Review of a minibinder against a Microbacterium WXG100 protein

The target is a WXG100 family type VII secretion target from Microbacterium.

Target sequence: MPHHVPPPDPVYGASDAWIADLVTSAIVIVREVVADLQVSVAALSALESRVSWEGPAARAFRSRADQLCGSGIQSADSLGAALDDLRTVRDRVWVILGDGGHG

Starting binder: KKRLKKLLKKVIKLVDEQQKRGERELEELVEEAEKLDNSDEAKPFYKKAKKLQYELGGSKFYKLKQILTKILDFLEKEDDQ

The two are predicted to dock like this:
Amino acid sequence: MPHHVPPPDPVYGASDAWIADLVTSAIVIVREVVADLQVSVAALSALESRVSWEGPAARAFRSRADQLCGSGIQSADSLGAALDDLRTVRDRVWVILGDGGHG
Amino acid sequence: KKRLKKLLKKVIKLVDEQQKRGERELEELVEEAEKLDNSDEAKPFYKKAKKLQYELGGSKFYKLKQILTKILDFLEKEDDQ
């Protein structure tokens, strides 16, 4: 249910058709990266909250871990928004191929 | 088409910025983890941090940038001719 059949292989406008495949591949990769970031940040945050390390070195480590988790969340959010942009690119490329790919 | 190129450049810039920032911050975390006396207790953090490092700066980001650049090059050629 979460995945769909990929579009059929392009057989028309071969040089143009590979672009649609590349856009689809980019969307898949971004989706995978966002999901992996979310899982990894959640796992790291959970580990951080369970450890009661104290002292200057432990505080420095915790500060860096918080910074990394924040950056991971920010990256996941930003890449997630970029998926909308990539879907727009995919739709527009497909229209371009449908208009001129047979000519 | 101008909007498509603008969107692609935006995504490429975002991917590049996230990769460089994540790589830098992860390297700093790994260095701090190695300073901890309780290395056995820090080991699960280290393993998860390494996984996050791979996701932020690994081959997926480089492949993504290559793919997006190829798409951008295609759109630029279409505008020229």
């Amino acid at each position: 249910m979460p995945h769909h059949v990929p579009p059929p292989d392009p057989v028309y406008g071969a040089s143009d058709a590979w672009i649609a495949d590349l856009v689809t591949s980019a969307i898949v990769i971004v989706r995978e990266v966002v999901a992996d970031l979310q899982v990894s940040v959640a796992a790291l945050s959970a580990l951080e909250s369970r450890v009661s390390w104290e002292g200057p070195a432990a505080r420095a480590f915790r500060s860096r871990a918080d910074q990394l988790c924040g950056s991971g969340i920010q990256s996941a959010d930003s890449l997630g928004a970029a998926l909308d942009d990539l879907r727009t690119v995919r739709d527009r490329v497909w229209v371009i191929l449908g208009d001129g790919g047979h000519g | 088409k101008k909007r498509l190129k603008k969107l692609l450049k935006k995504v490429i810039k975002l991917v590049d910025e996230q990769q460089k920032r994540g790589e830098r911050e992860l390297e700093e975390l790994v260095e701090e983890a190695e300073k901890l006396d309780n290395s056995d207790e820090a080991k699960p953090f280290y393993k998860k941090a390494k996984k996050l490092q791979y996701e932020l700066g690994g081959s997926k980001f480089y492949k993504l940038k290559q793919i997006l650049t190829k798409i951008l090059d295609f759109l630029e050629k279409e505008d020229d001719q």

All structures and binding changes here are computed from modelled interfaces, not measured.

The first mutant changes binder isoleucine 67 to serine. Ile67, in the binder's third helix, rests against the target's Leu22. Per the model, the mutation probably impairs recognition of the target, and it is dropped. No reliable pose emerges, but a small polar serine would plausibly leave that leucine poorly covered.

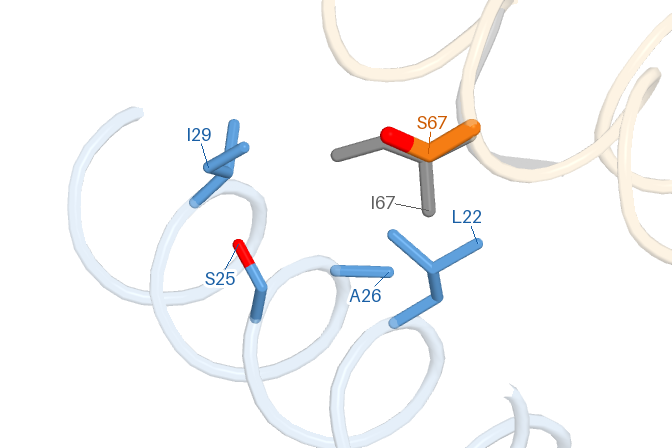
Isoleucine 67 to serine, with the old side chain gray, the new one orange, and target Leu22, Ser25, Ala26 and Ile29 blue. Dashes in these pictures mark polar contacts in a single prediction; the text follows the consensus of the predictions, so the two can differ.

The next mutant pairs glutamate 55 to lysine with phenylalanine 74 to leucine. Glu55, in the second helix, hydrogen bonds to target Ser40 and lies against the like-charged Asp36, while Phe74, in the third, covers target Asp16 and Ile19. Its predicted binding underperforms the current lead, still the starting binder. Lysine might seem a better neighbor for Asp36, but without a trustworthy pose neither mutation can be judged separately.

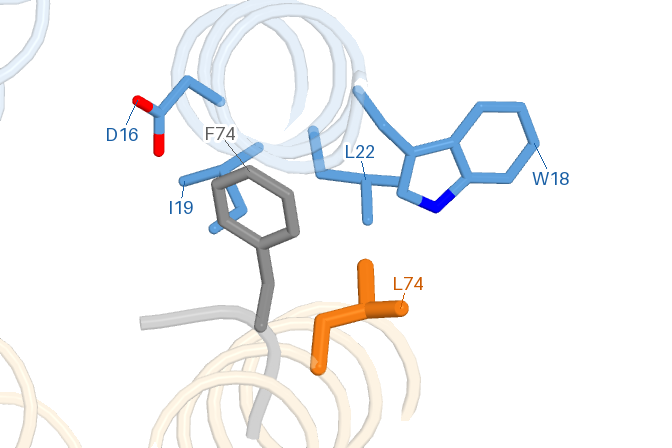
Phenylalanine 74 to leucine, near target Asp16, Trp18, Ile19 and Leu22.

Glutamate 28 to aspartate shortens a first-helix side chain that forms a salt bridge with target Arg64. The modelled association is on par with the current lead, which stays. Asp28 makes no lasting target contact, suggesting that the bridge contributes little.

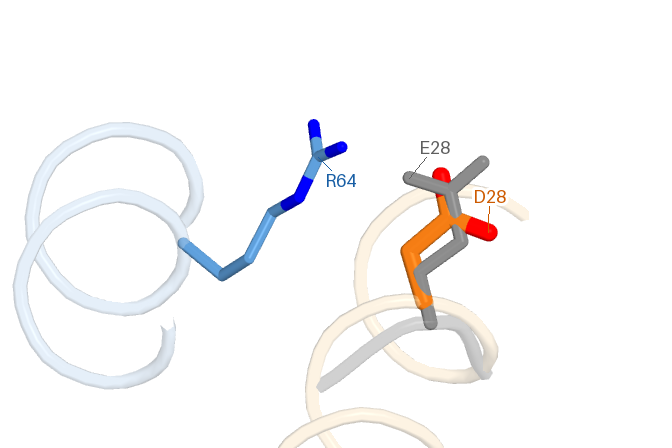
Glutamate 28 to aspartate, beside target Arg64.

Leucine 56 to methionine alters a second-helix residue lying against target Leu37. Relative to the current lead, it is predicted to favor complex formation, and it is carried forward. Met56 keeps Leu37 and also reaches target Ser71 and Gly72. Its longer, flexible chain probably spans the gap between two target helices better than branched leucine.

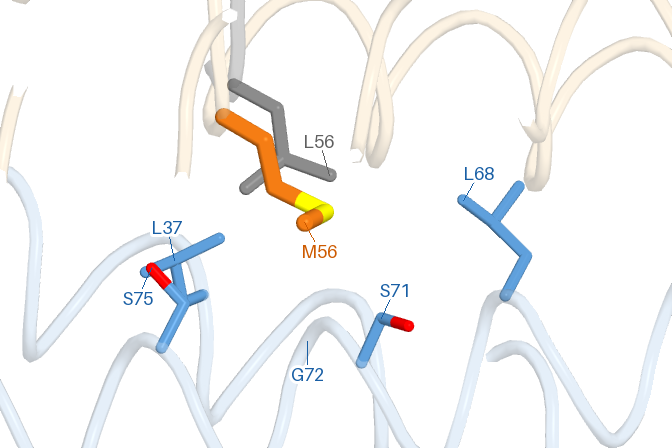
Leucine 56 to methionine, among target Leu37, Leu68, Ser71, Gly72 and Ser75.

Glutamine 18 to threonine comes with glycine 22 to leucine, both in the first helix. Gln18 hydrogen bonds to target Ser75, and Gly22 only grazes target Leu68. Grafting the pair onto the current lead improves its predicted grip, and both are kept. Thr18 merely brushes target Ser75 and Leu79, but binder Arg21 takes over the bond to Ser75, and the new Leu22 sits against target Ser71. Leucine may fill empty space and steady the helix, though its share of the gain is not isolated.

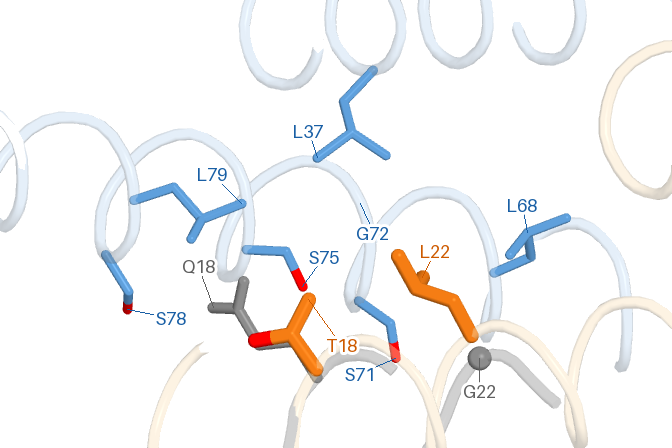
Glutamine 18 to threonine and glycine 22 to leucine, with target Leu37, Leu68, Ser71, Ser75 and Leu79.

Glutamate 25 to lysine is now combined with phenylalanine 74 to leucine. Glu25, in the first helix, touches target Gln67 and hydrogen bonds to Ser71, while Phe74 covers target Asp16 and Ile19. Binding-wise, the mutant is predicted to be severely impaired, and it is discarded. Lys25 bonds to Gln67 instead of Ser71 and touches target Leu68, and Leu74 retains only Ile19. Either loss could matter. Leu74 has now appeared in two weaker mutants, but never alone.

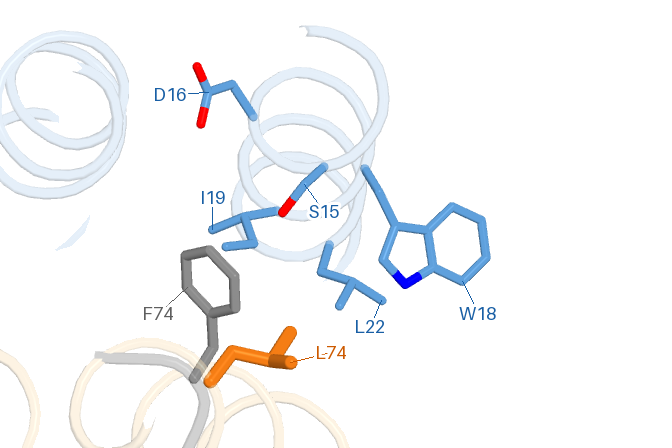
Phenylalanine 74 to leucine, with target Ser15, Asp16, Trp18, Ile19 and Leu22.

Glutamate 78 to isoleucine removes a negative charge near target Asp16, at the end of the binder's third helix. Per the model, recognition probably stays intact, and the current lead stands. Ile78 just skims target Ile96. Any repulsion relieved at this peripheral site seems minor.

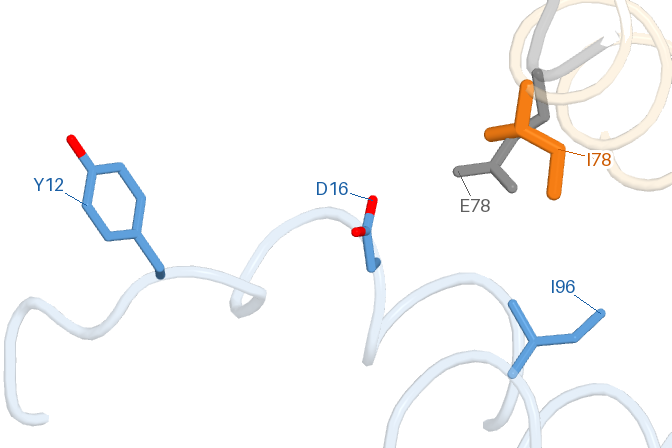
Glutamate 78 to isoleucine, near target Tyr12, Asp16 and Ile96.

Leucine 29 to valine trims a first-helix residue nestled against target Phe61, Arg64 and Ala65. This mutant's predicted binding outperforms the current lead, which it replaces. Val29 keeps all three partners. Elsewhere, binder Glu41 gains hydrogen bonds to target Ser52, and binder Phe45 trades target Trp53 for Ala65. The smaller side chain may let the surrounding helices settle differently.

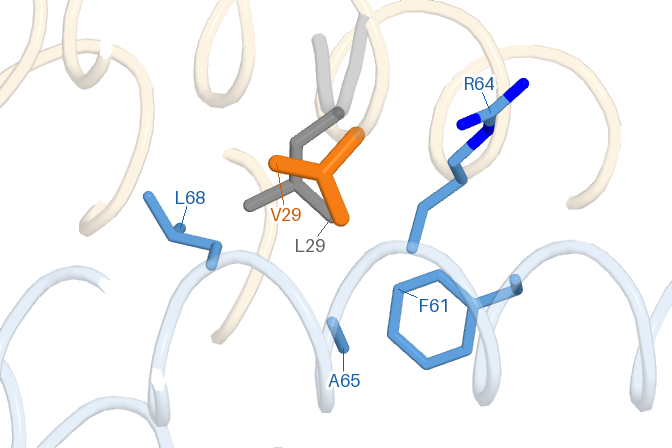
Leucine 29 to valine, against target Phe61, Arg64, Ala65 and Leu68.

Leucine 8 to isoleucine and lysine 10 to arginine both fall early in the first helix. Leu8 is in marginal contact with target Leu86, and Lys10 forms a salt bridge with target Asp85. The computed association matches that of the current lead, so neither is adopted. Ile8 leans on target Val89 and Arg10 keeps the bridge, as expected of swaps that preserve the chemistry.

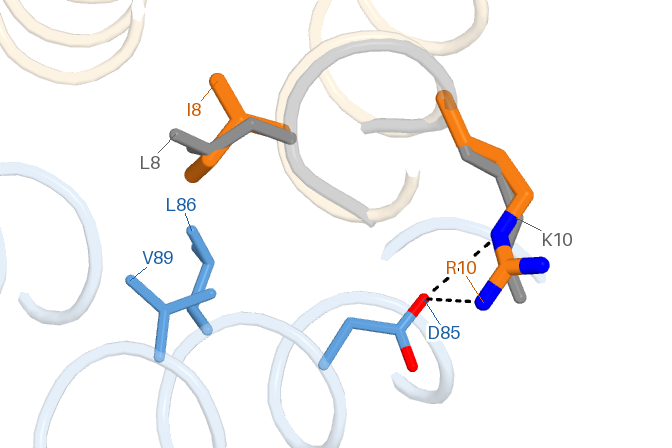
Leucine 8 to isoleucine and lysine 10 to arginine, facing target Asp85, Leu86 and Val89.

Lysine 48 to serine shortens a second-helix side chain that lies across target Leu44 and Leu47. In the model it seems to disfavor complex formation, so Lys48 stays. Ser48 reaches only Leu44. Lysine's long hydrocarbon stem probably serves as a hydrophobic cover for both leucines.

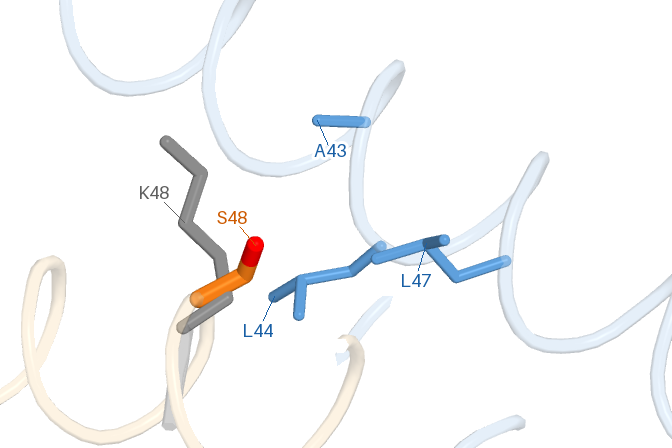
Lysine 48 to serine, beside target Ala43, Leu44 and Leu47.

Alanine 33 to serine adds a hydroxyl where the first helix meets target Phe61. Grafting it onto the current lead leaves the predicted grip unchanged, and it is not retained. Ser33 still meets the ring, so either small side chain appears to fit.

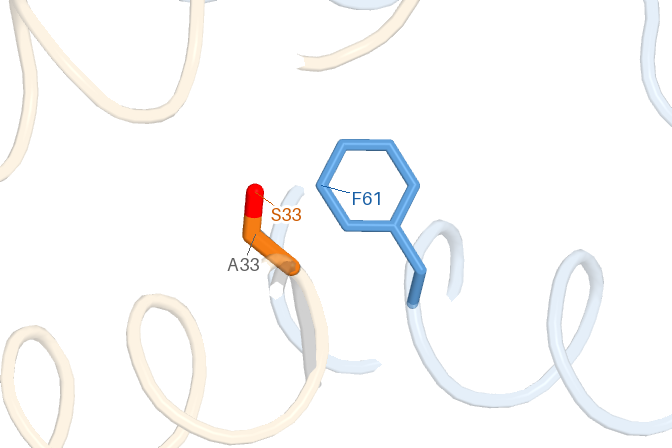
Alanine 33 to serine, against target Phe61.

Glutamate 41 to isoleucine changes a residue early in the second helix that touches target Val51 and Trp53 and hydrogen bonds to Ser52, including its backbone. Predicted binding is impaired, and the mutation is set aside. Ile41 holds only Val51, and binder Phe45 loses target Leu47 and Glu48. The likely cost is the polar anchoring of this target loop, which isoleucine cannot supply.

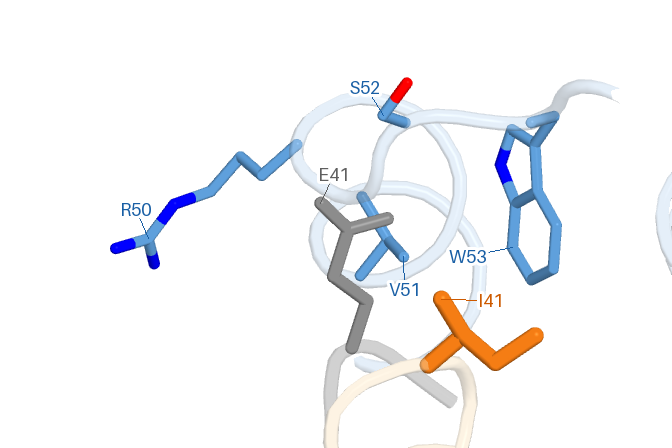
Glutamate 41 to isoleucine, at the target loop of Arg50, Val51, Ser52 and Trp53.

Glutamate 41 to leucine is then paired with lysine 48 to tyrosine, replacing the Ser52 bonding partner and the cover over target Leu44 and Leu47. Per the model, the pair probably weakens recognition, and the current lead holds. Leu41 touches target Val51, Trp53 and Phe61, and Tyr48 shifts to target Ala43 and Leu47. Hydrophobic contact again appears not to replace the Ser52 bonds, although the tyrosine may share the blame.

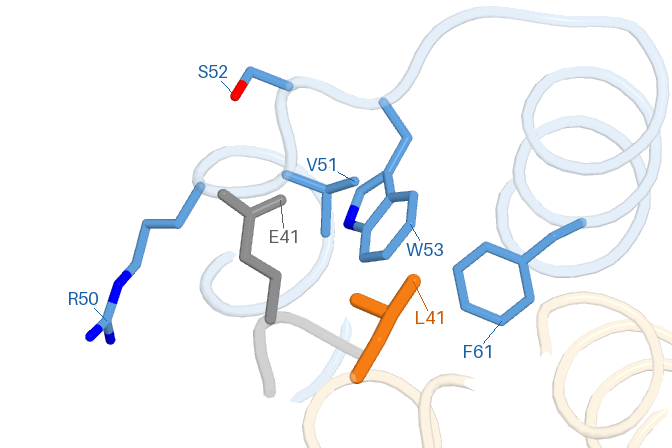
Glutamate 41 to leucine, with target Arg50, Val51, Ser52, Trp53 and Phe61.

Serine 39 to histidine enlarges a binder loop residue at the fringe of target Trp53. Its predicted binding parallels the current lead, and it is not taken up. His39 finds no consistent partner, so the added ring seems to offer nothing.

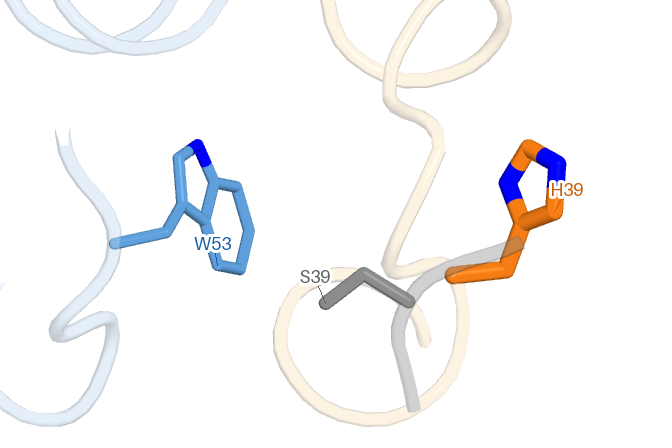
Serine 39 to histidine, near target Trp53.

Leucine 75 to asparagine makes a third-helix position polar where it glances off target Ile96. The association is predicted to be level with the current lead, which remains. Asn75 has no persistent target contact, but there was probably little to lose.

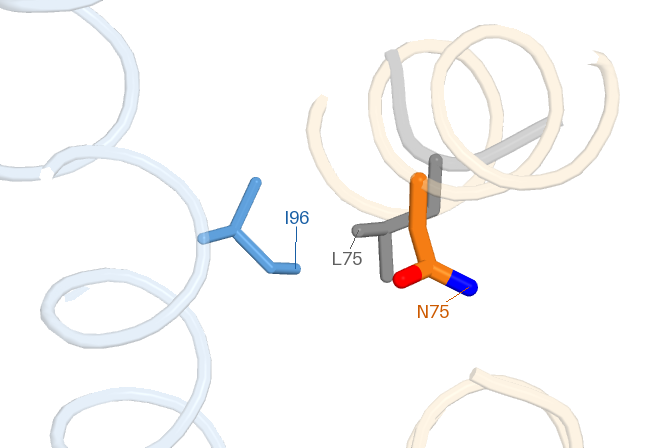
Leucine 75 to asparagine, near target Ile96.

Glutamate 25 to aspartate accompanies lysine 63 to tyrosine. Glu25 now touches target Gln67 and Leu68 and bonds to Ser71, while Lys63, in the third helix, rests on target Ile29. Modelled complex formation seems unaffected, and neither is kept. Asp25 preserves those contacts and adds a bond to Gln67, and Tyr63 still covers Ile29, so both apparently do the old jobs.

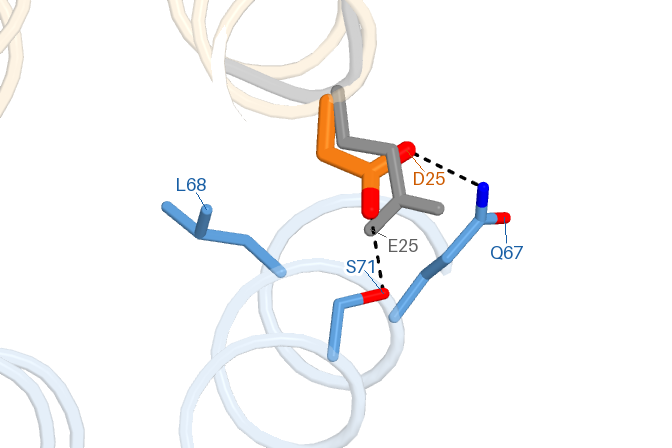
Glutamate 25 to aspartate, facing target Gln67, Leu68 and Ser71.

Lysine 1 to methionine and leucine 4 to glutamate alter the binder's N-terminal end. Lys1 touches target Ile96, and Leu4 lies against target Val89 and Arg92. Grafting both onto the current lead tightens its predicted grip, and they are carried forward. Met1 contacts Arg92 as well as Ile96, Glu4 keeps leucine's partners, and binder Phe74 gains Ile96. A less positive end may suit Arg92, although no salt bridge appears and the two mutations cannot be separated.

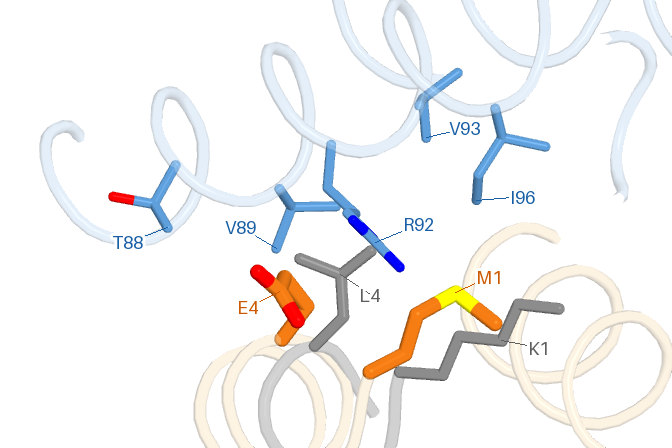
Lysine 1 to methionine and leucine 4 to glutamate, along target Thr88, Val89, Arg92, Val93 and Ile96.

Glutamate 25 to glutamine is tried with phenylalanine 74 to lysine. Glu25 bonds to target Ser71 beside Gln67 and Leu68, and Phe74 spans target Asp16, Ile19 and Ile96. Binding-wise, the mutant is predicted to be unchanged, and the current lead stays. Gln25 keeps the same contacts, while Lys74 lies along target Ile19 and Leu22. An aromatic ring at 74 therefore looks dispensable, at least in this combination.

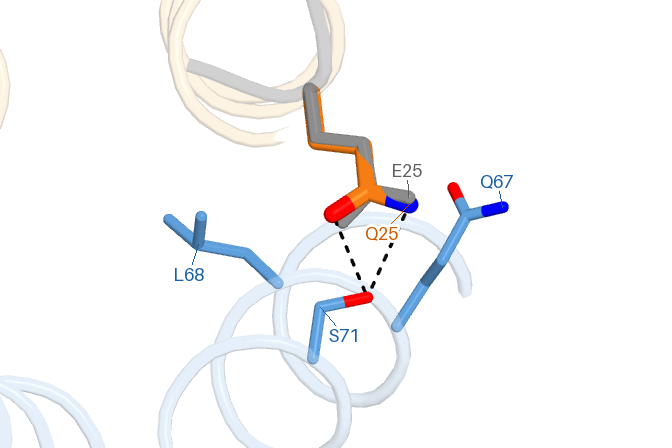
Glutamate 25 to glutamine, with target Gln67, Leu68 and Ser71.

Glutamate 25 to glutamine, at the same Ser71 site, is also paired with phenylalanine 61 to methionine. The binder's Phe61, in the third helix, sits on target Val33. Per the model, recognition is probably preserved, and neither mutation is adopted. Gln25 again holds Ser71 and Met61 still meets Val33, suggesting that the first site needs no charge and the second no ring.

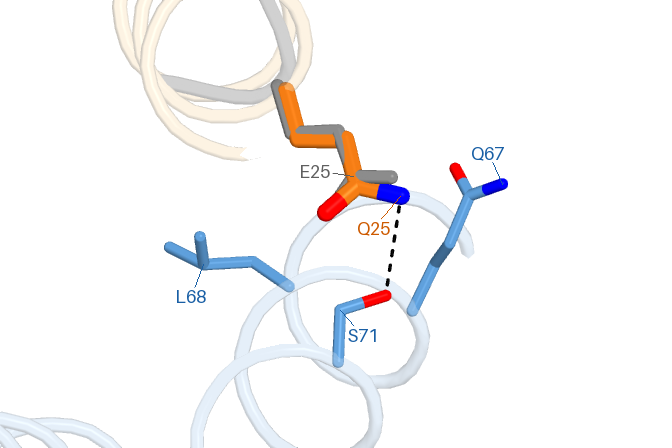
Glutamate 25 to glutamine in the Met61 mutant, beside target Gln67, Leu68 and Ser71.

The best design carries Met1, Glu4, Thr18, Leu22, Val29 and Met56. It is predicted to bind far better than the starting binder, with a confidently modelled interface.

Final binder: MKREKKLLKKVIKLVDETQKRLERELEEVVEEAEKLDNSDEAKPFYKKAKKLQYEMGGSKFYKLKQILTKILDFLEKEDDQ

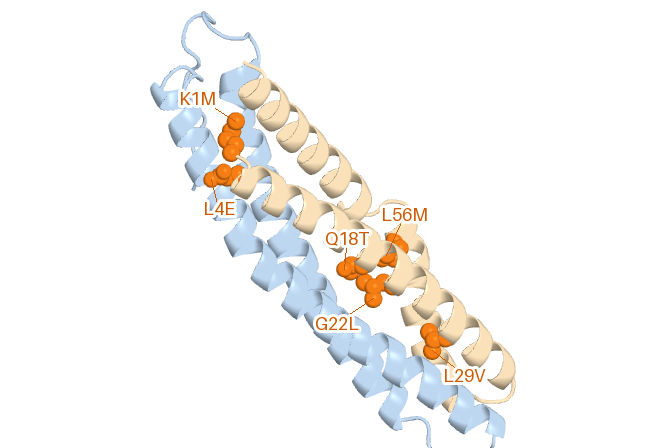
The final complex, with the target pale blue, the binder pale orange, and side chains that differ from the start as orange spheres.

The predictions favor hydrophobic cover along the target's helices, with a few polar anchors. On the binder's first helix, that means valine over leucine at 29 and a small residue at 33, both against target Phe61. Position 25 accepts glutamate, aspartate or glutamine, each bonding to target Ser71. Thr18 with Leu22, and Met1 with Glu4, are supported only as pairs. On the second helix, the model prefers glutamate at 41 for target Ser52, a long side chain at 48 over target Leu44 and Leu47, and methionine at 56, although the Met56 contacts do not persist in the final model. On the third, it favors isoleucine at 67 against target Leu22.

The predictions argue against serine at 48 or 67, hydrophobic replacements at 41, and leucine at 74 combined with lysine at 25 or 55. The changes tried at binder positions 8, 10, 28, 39, 61, 63, 75 and 78 make little predicted difference.